# Substitutions in a nanobody designed against BPS1

The target is the chloroplastic protein BPS1 from Arabidopsis thaliana.

Target sequence: ASSISKLVPKEKSDILTVSWMKQAMESLCETHNGIKTLITDLELPVSDWEDKWVDVYLDISVKLLDLCNAFSSELTRLNQGHLLLQFALHNLEANSPQNLSKAQSSLDSWKQHIVSKNPRIENCRAILSSLVQTLNLPKVKNSAKGKVLMRALYGVKVKTLYISGVFAAAFSGSSQNLMYLTVSNELPWAQSFMEVQNTMNAEIKNIFLSDGLTVLKELEAVASGVKKLYPAIQQGSIDPISLQPLKDSVTELSNGIDLVSKEVDCFFKILLSGRDTLLENLRSMGASTLQATSPKKAAGKNYRGF

Starting nanobody, numbered sequentially along its chain: EVQLVESGGGLVQPGGSLRLSCAASGFTFSSYWMSWVRQAPGKGLEWVATIKQDGSEKDYVDSVKGRFTISRDNAKKSLYLQMNSLRAEDTAVYYCARVPDWSLWFDYRGQGTLVTVSS

Predicted structure:
Amino acid sequence: ASSISKLVPKEKSDILTVSWMKQAMESLCETHNGIKTLITDLELPVSDWEDKWVDVYLDISVKLLDLCNAFSSELTRLNQGHLLLQFALHNLEANSPQNLSKAQSSLDSWKQHIVSKNPRIENCRAILSSLVQTLNLPKVKNSAKGKVLMRALYGVKVKTLYISGVFAAAFSGSSQNLMYLTVSNELPWAQSFMEVQNTMNAEIKNIFLSDGLTVLKELEAVASGVKKLYPAIQQGSIDPISLQPLKDSVTELSNGIDLVSKEVDCFFKILLSGRDTLLENLRSMGASTLQATSPKKAAGKNYRGF
Amino acid sequence: EVQLVESGGGLVQPGGSLRLSCAASGFTFSSYWMSWVRQAPGKGLEWVATIKQDGSEKDYVDSVKGRFTISRDNAKKSLYLQMNSLRAEDTAVYYCARVPDWSLWFDYRGQGTLVTVSS
């Protein structure tokens, strides 16, 4: 509950910022490190609650690795657009008619680039839908430890799904990926989560109703700065002092994308490491019943990373 | 098939020099602007230098002006970057990039060559 509450920024207008996305991904890294530590400390699997916890973890983790790859793909795409901004700013400083023409062309290309669809982000809806379809709290018989662990994993899945849905919505520019999860009322954190989800979704929908070029705040700040410069570019005269706000917003965007990319990579590594540890533990427990892995996981023993 | 193959990277001390080369194939090299872009560890791509089809126009990011020289040899289908007075902040993977027009939006790049500037 406390971890979920920290997702709500102090200023609600900061929800779809690159800074918030960095913080949200850090929170997922912390949460999933907890599961990885649990796998290690309990030397999973434990026989009295069978493979259900293992199966749930392995199914979630492979789909989350696919989401991380999609998010990294989009961050890379946005970073490639940074070259167009750098070239434009260089030419705006030179301020000759030929240089201003080059700058305008680069800025036009940048605007087309940031509104382009990324097929890997468009595919995130299918991945998230699959995760939602399996979002349930399995009953665990005859094990108090198994019940506690399945409830913990359920909470991790809910948090991860919600944050991943917000990322997918932000990157796609479409509220279709925004999650409206219903969670089991028997869990003590369920009410707090529903309140956080309702608060955040209301603010996110308000941001989607704005008429900006994009929904990411730092990216929209650059777009706004570009729009303000177009009349001066067309008139052939740029005051060098008037460039500084755009230069600052371009730097802020670039640094933010780098930081989010680092956290997505960190999350990917945590998921992969936890998955590898569990699979190694299953192999070392003996060979006579290979059913310790789910049929899905036994059939699909490959990584989707890289 | 368009191919761009960078070479010449390595470990060098601050103040040292390196010359990067890029061998191009699979397209009419002399019809395209060419660029060098770089990526420092954990950072995004940064434009470094651009050269016109006939070599008559060159441009550089401010941080490398006076230290780096871009050149091309259209007969050998090769692009070069002479890097002098190297600094720690020049450490990056350097990519050769084909630019269909002068807008820096490249449509192909090579695998990159690593330059490490460290004492």

All structures and effects on binding described here are computed predictions, not laboratory measurements.

## Variant 1: V99Y + L104G

Both substitutions lie in the binder's CDR3 loop, where V99 makes no steady contact and L104 rests against target F87. The predicted result is essentially no change in binding.

The nanobody shifts. Y99 meets target F87 and hydrogen-bonds to target S106, while the G104 backbone bonds to target S105. Framework hydrogen bonds from G44 and L45 are lost, which may cancel these gains. The starting design is kept.

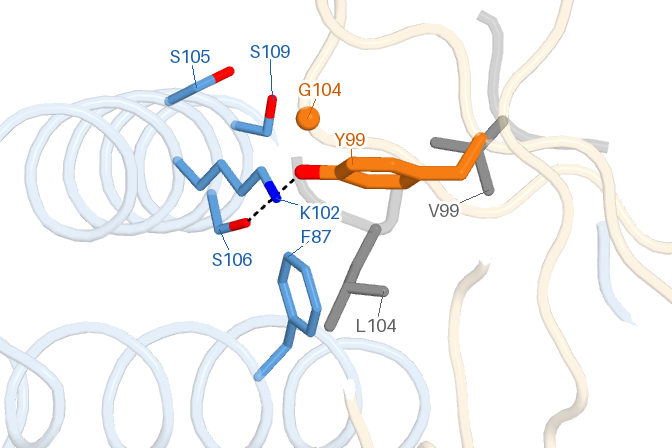
V99Y + L104G near target F87, K102, S105, S106 and S109 (blue), with the old binder overlaid on the new pose, old side chains gray and new ones orange. Dashes in these pictures mark polar contacts in a single prediction; the text follows the consensus of the predictions, so the two can differ.

## Variant 2: D59N + W102K

The binder is changed at CDR2 residue D59, which contacts and hydrogen-bonds to target H90, and CDR3 residue W102, which lies against target F87, K102 and S105. What follows is a large predicted impairment of binding.

The nanobody can no longer be placed reliably. Replacing an aromatic ring with a positive charge beside target K102 is a plausible cause, although D59N may contribute. Neither substitution is kept.

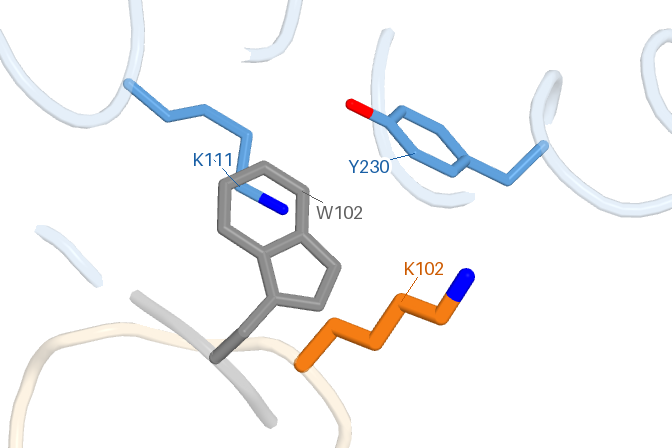
W102K with target K111 and Y230, the old binder overlaid on the new pose.

## Variant 3: S103V

In CDR3, S103 only grazes target L84, F87 and S106. Incorporating S103V is expected to reduce affinity.

The resulting pose is too uncertain to assign contacts. Branched valine may fit this part of the loop less easily than serine, which is retained.

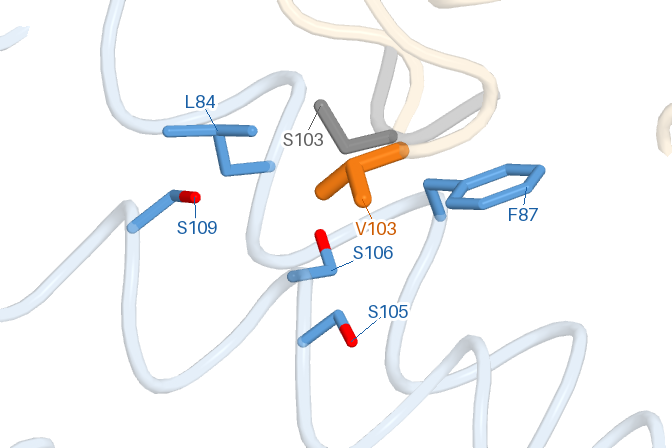
S103V with target L84, F87, S105, S106 and S109.

## Variant 4: V99L + L104G

Binder V99 has no steady partner, and L104 touches target F87. When V99L + L104G is introduced, the modelled complex is tighter.

L99 also lacks a steady contact, G104 brushes target L83, L84 and F87, and binder F106 gains a backbone hydrogen bond to target Q80. Glycine may let the loop settle, but variant 1 shares it without improving, so position 99 matters too. This becomes the best design so far.

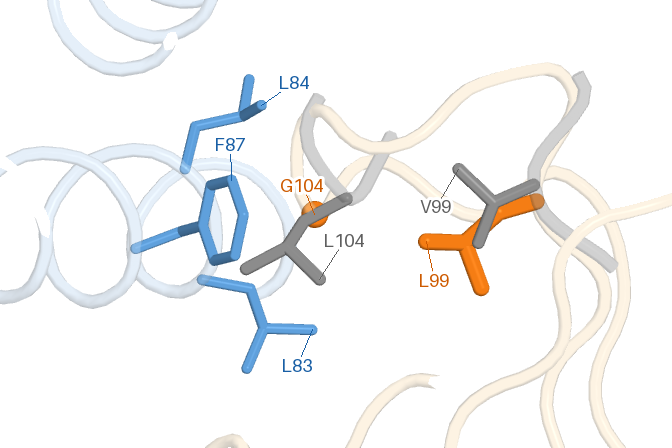
V99L + L104G with target L83, L84 and F87.

## Variant 5: G104I

G104I places a hydrophobic side chain where glycine skims target L83, L84 and F87. Predicted binding is on par with that of the best design so far.

I104 packs against all three. However, binder E57 loses its salt bridge to target K102, and binder S103 and F106 lose backbone hydrogen bonds. The added packing seems to be offset by lost polar contacts, and glycine stays.

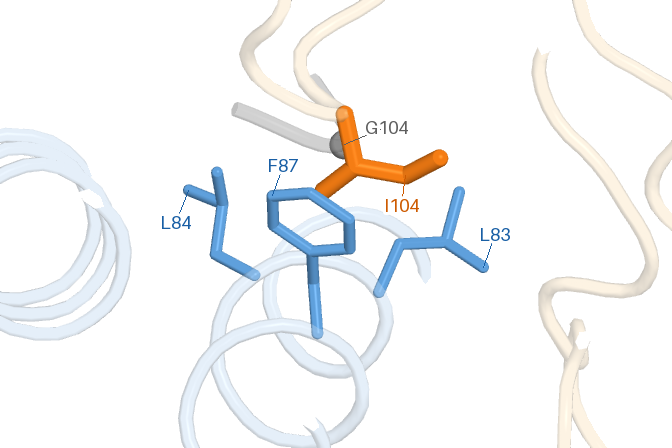
G104I with target L83, L84 and F87.

## Variant 6: W105S

CDR3 residue W105 lies against target Q80, L84 and H113. According to the prediction, W105S makes the binder about equally good at holding the target.

The serine scarcely reaches target L84 and H113. Other contacts rearrange, and new packing by binder W33, L45 and L99 may compensate for the missing ring. Tryptophan is retained.

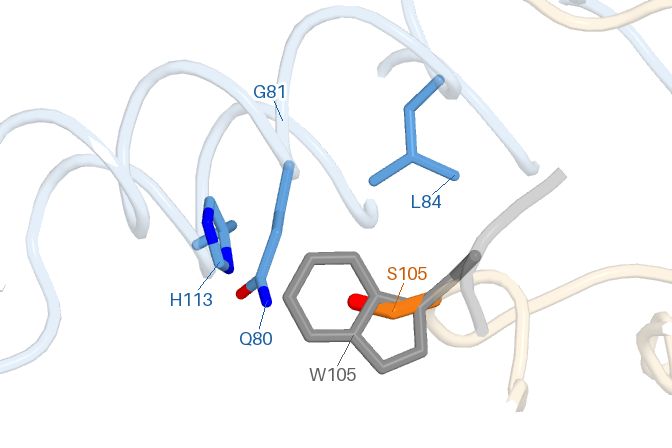
W105S with target Q80, G81, L84 and H113.

## Variant 7: D59S + D62A + L99G

Binder D59 hydrogen-bonds to target H90, framework D62 sits near the similarly charged target E93, and L99 has no steady contact. The prediction for D59S + D62A + L99G is a loss of binding strength.

S59 only grazes target F87, A62 grazes target H90, and G99 has no partner. Losing the H90 hydrogen bond probably outweighs any relief of repulsion, although this variant cannot separate the three effects. None is carried forward.

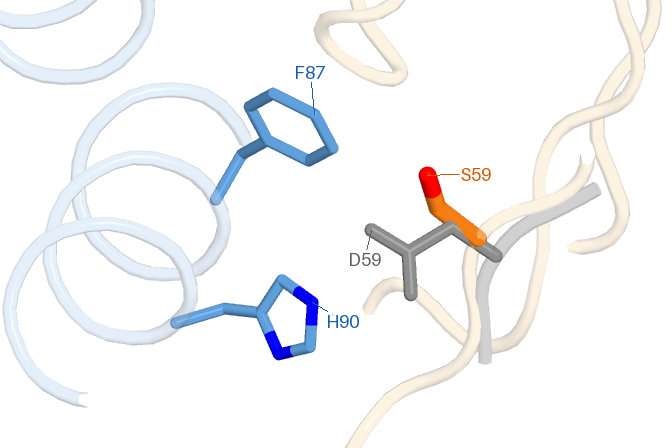
D59S with target F87 and H90.

## Variant 8: L99A

L99A shortens a CDR3 side chain that has no steady hold on the target. What follows is a predicted enhancement of binding.

A99 makes no steady contact either, and binder S103 loses its backbone hydrogen bond to target S106, so the contacts do not explain the gain. A smaller residue may ease packing at the base of the loop. This becomes the best design so far.

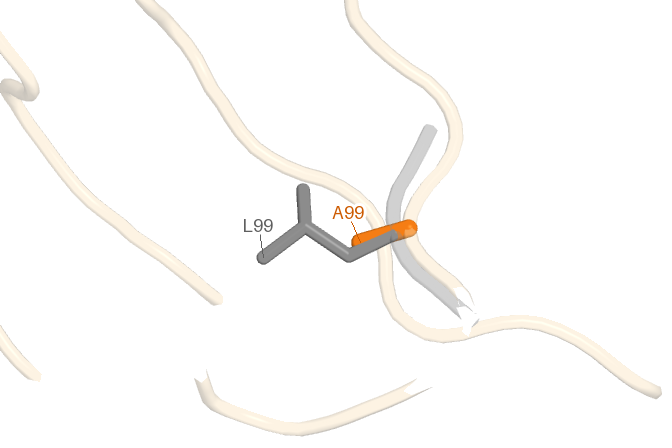
L99A, with no target residue close enough to draw.

## Variant 9: S103E + G104F

Binder S103 lightly touches target L84, F87 and S106, while G104 skims target L83 and F87. Incorporating S103E + G104F is expected to reduce affinity sharply.

E103 hydrogen-bonds to target S109 and F104 meets target F87. Meanwhile, binder W102 loses target F87, and binder W105 loses target Q80 and H113. The larger pair may displace both tryptophans, though neither substitution can be blamed alone. Both are discarded.

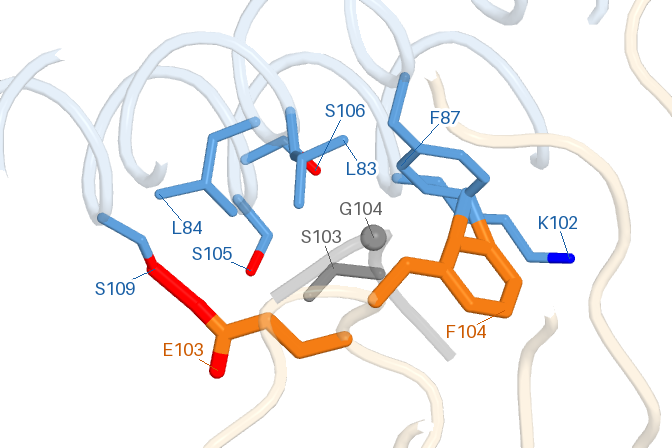
S103E + G104F with target L83, L84, F87, K102, S105, S106 and S109.

## Variant 10: S35H + K52N + A99G

S35 in CDR1, K52 in CDR2 and A99 in CDR3 all lack steady target contacts. When S35H + K52N + A99G is introduced, the predicted complex is tighter.

The new residues also lack such contacts, leaving the gain unexplained. The substitutions may alter how the loops are supported, but their individual shares are unknown. G99 is evidently compatible with improvement, which makes it a less likely cause of the loss in variant 7. All three enter the best design so far.

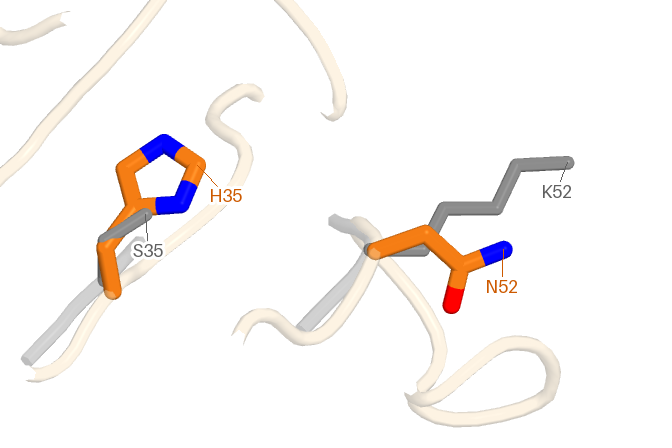
S35H and K52N, with no target residue close enough to draw.

## Variant 11: D62A + W102Y

This variant replaces D62, near target E93, and W102, which rests on target F87 and K102. Its computed binding is comparable to that of the best design so far.

Y102 keeps both partners, suggesting that a smaller aromatic ring suffices. A62 removes the like-charge pairing and brushes target H90, without evident benefit. Neither is adopted.

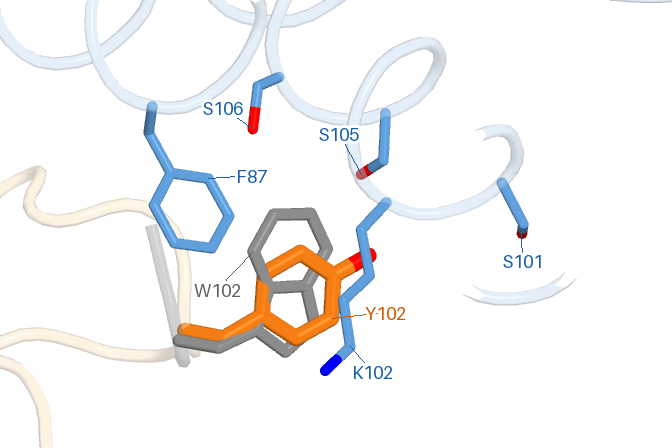
W102Y with target F87, S101, K102, S105 and S106.

## Variant 12: W33Y

CDR1 residue W33 has no steady target partner. According to the prediction, W33Y leaves the binder's hold about the same.

Y33 likewise has no partner. Binder W105 gains a hydrogen bond to target H113, while L45 loses packing against target N79 and E57 loses its salt bridge. These changes may balance, and W33 stays.

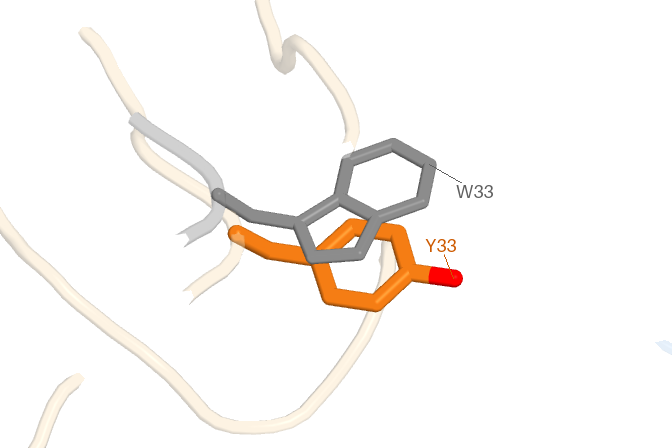
W33Y, with no target residue close enough to draw.

## Variant 13: W33Y + D62A

Binder W33 makes no steady contact, and D62 lies near target E93. The prediction for W33Y + D62A is no appreciable change in binding.

Neither new residue engages the target, and the surrounding gains and losses repeat those of W33Y alone. The comparison suggests that repulsion from target E93 costs little. The pair is not kept.

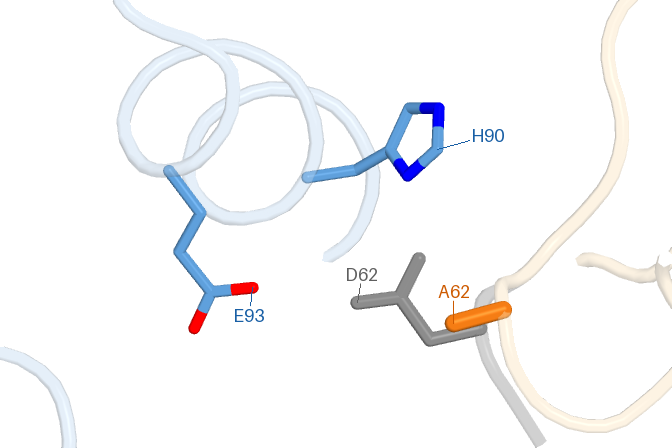
D62A with target H90 and E93.

## Variant 14: K58T + D62A

The binder is changed at CDR2 residue K58, which has no steady contact, and at D62, beside target E93. No net effect on binding is predicted.

Neither replacement contacts the target steadily. Binder K43 gains packing against target D258 as L45 loses it against target N79, apparently an even exchange. Neither substitution is kept. The repeated neutrality of variants with D62A points further to D59S as the problem in variant 7.

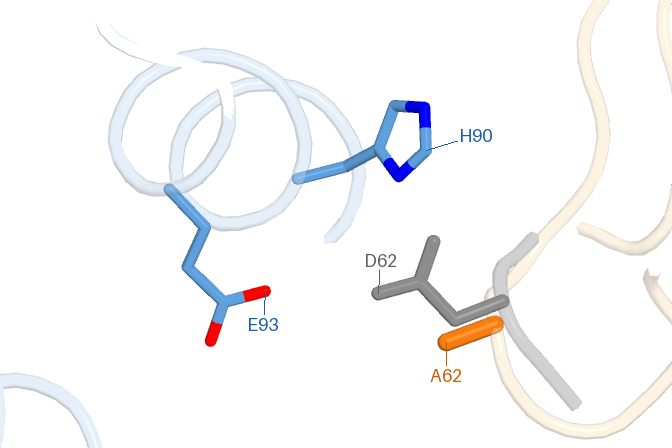
D62A beside target H90 and E93.

## The final design: S35H + K52N + V99G + L104G

Variant 10 is the best overall. It is predicted to bind far better than the starting nanobody, with moderate confidence in the modelled interface.

Final sequence: EVQLVESGGGLVQPGGSLRLSCAASGFTFSSYWMHWVRQAPGKGLEWVATINQDGSEKDYVDSVKGRFTISRDNAKKSLYLQMNSLRAEDTAVYYCARGPDWSGWFDYRGQGTLVTVSS

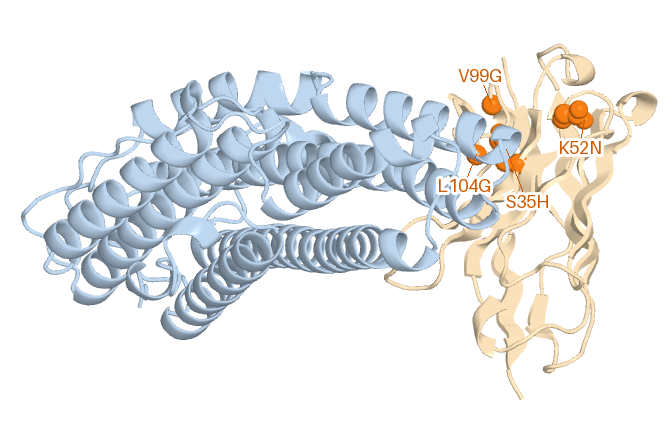
The final complex, with the target pale blue, the binder pale orange and side chains that differ from the start as orange spheres.

## What BPS1 wants from a binder

The predictions favor hydrophobic and aromatic cover for the helical surface around target L83, L84 and F87. Framework V37, L45 and W47 supply it together with CDR3 residues W102, W105 and F106. Tyrosine appears adequate at binder position 102, and position 105 tolerates serine in the one background tried.

Polar contacts surround this patch. Binder D59 hydrogen-bonds to target H90 and seems worth preserving, whereas the salt bridge from E57 to target K102 can be traded for other contacts. The backbones of binder G44, L45, W47 and F106 add hydrogen bonds.

The favored designs have alanine or glycine at position 99, serine at 103 and glycine at 104, where isoleucine is also tolerated. H35 and N52 are supported only in combination with G99. The predictions argue against S103V and against the combinations S103E + G104F, D59N + W102K and D59S + D62A + L99G. Every predicted gain comes from residues that touch the target little or not at all, suggesting that support for the existing contacts matters more here than added bulk at the interface.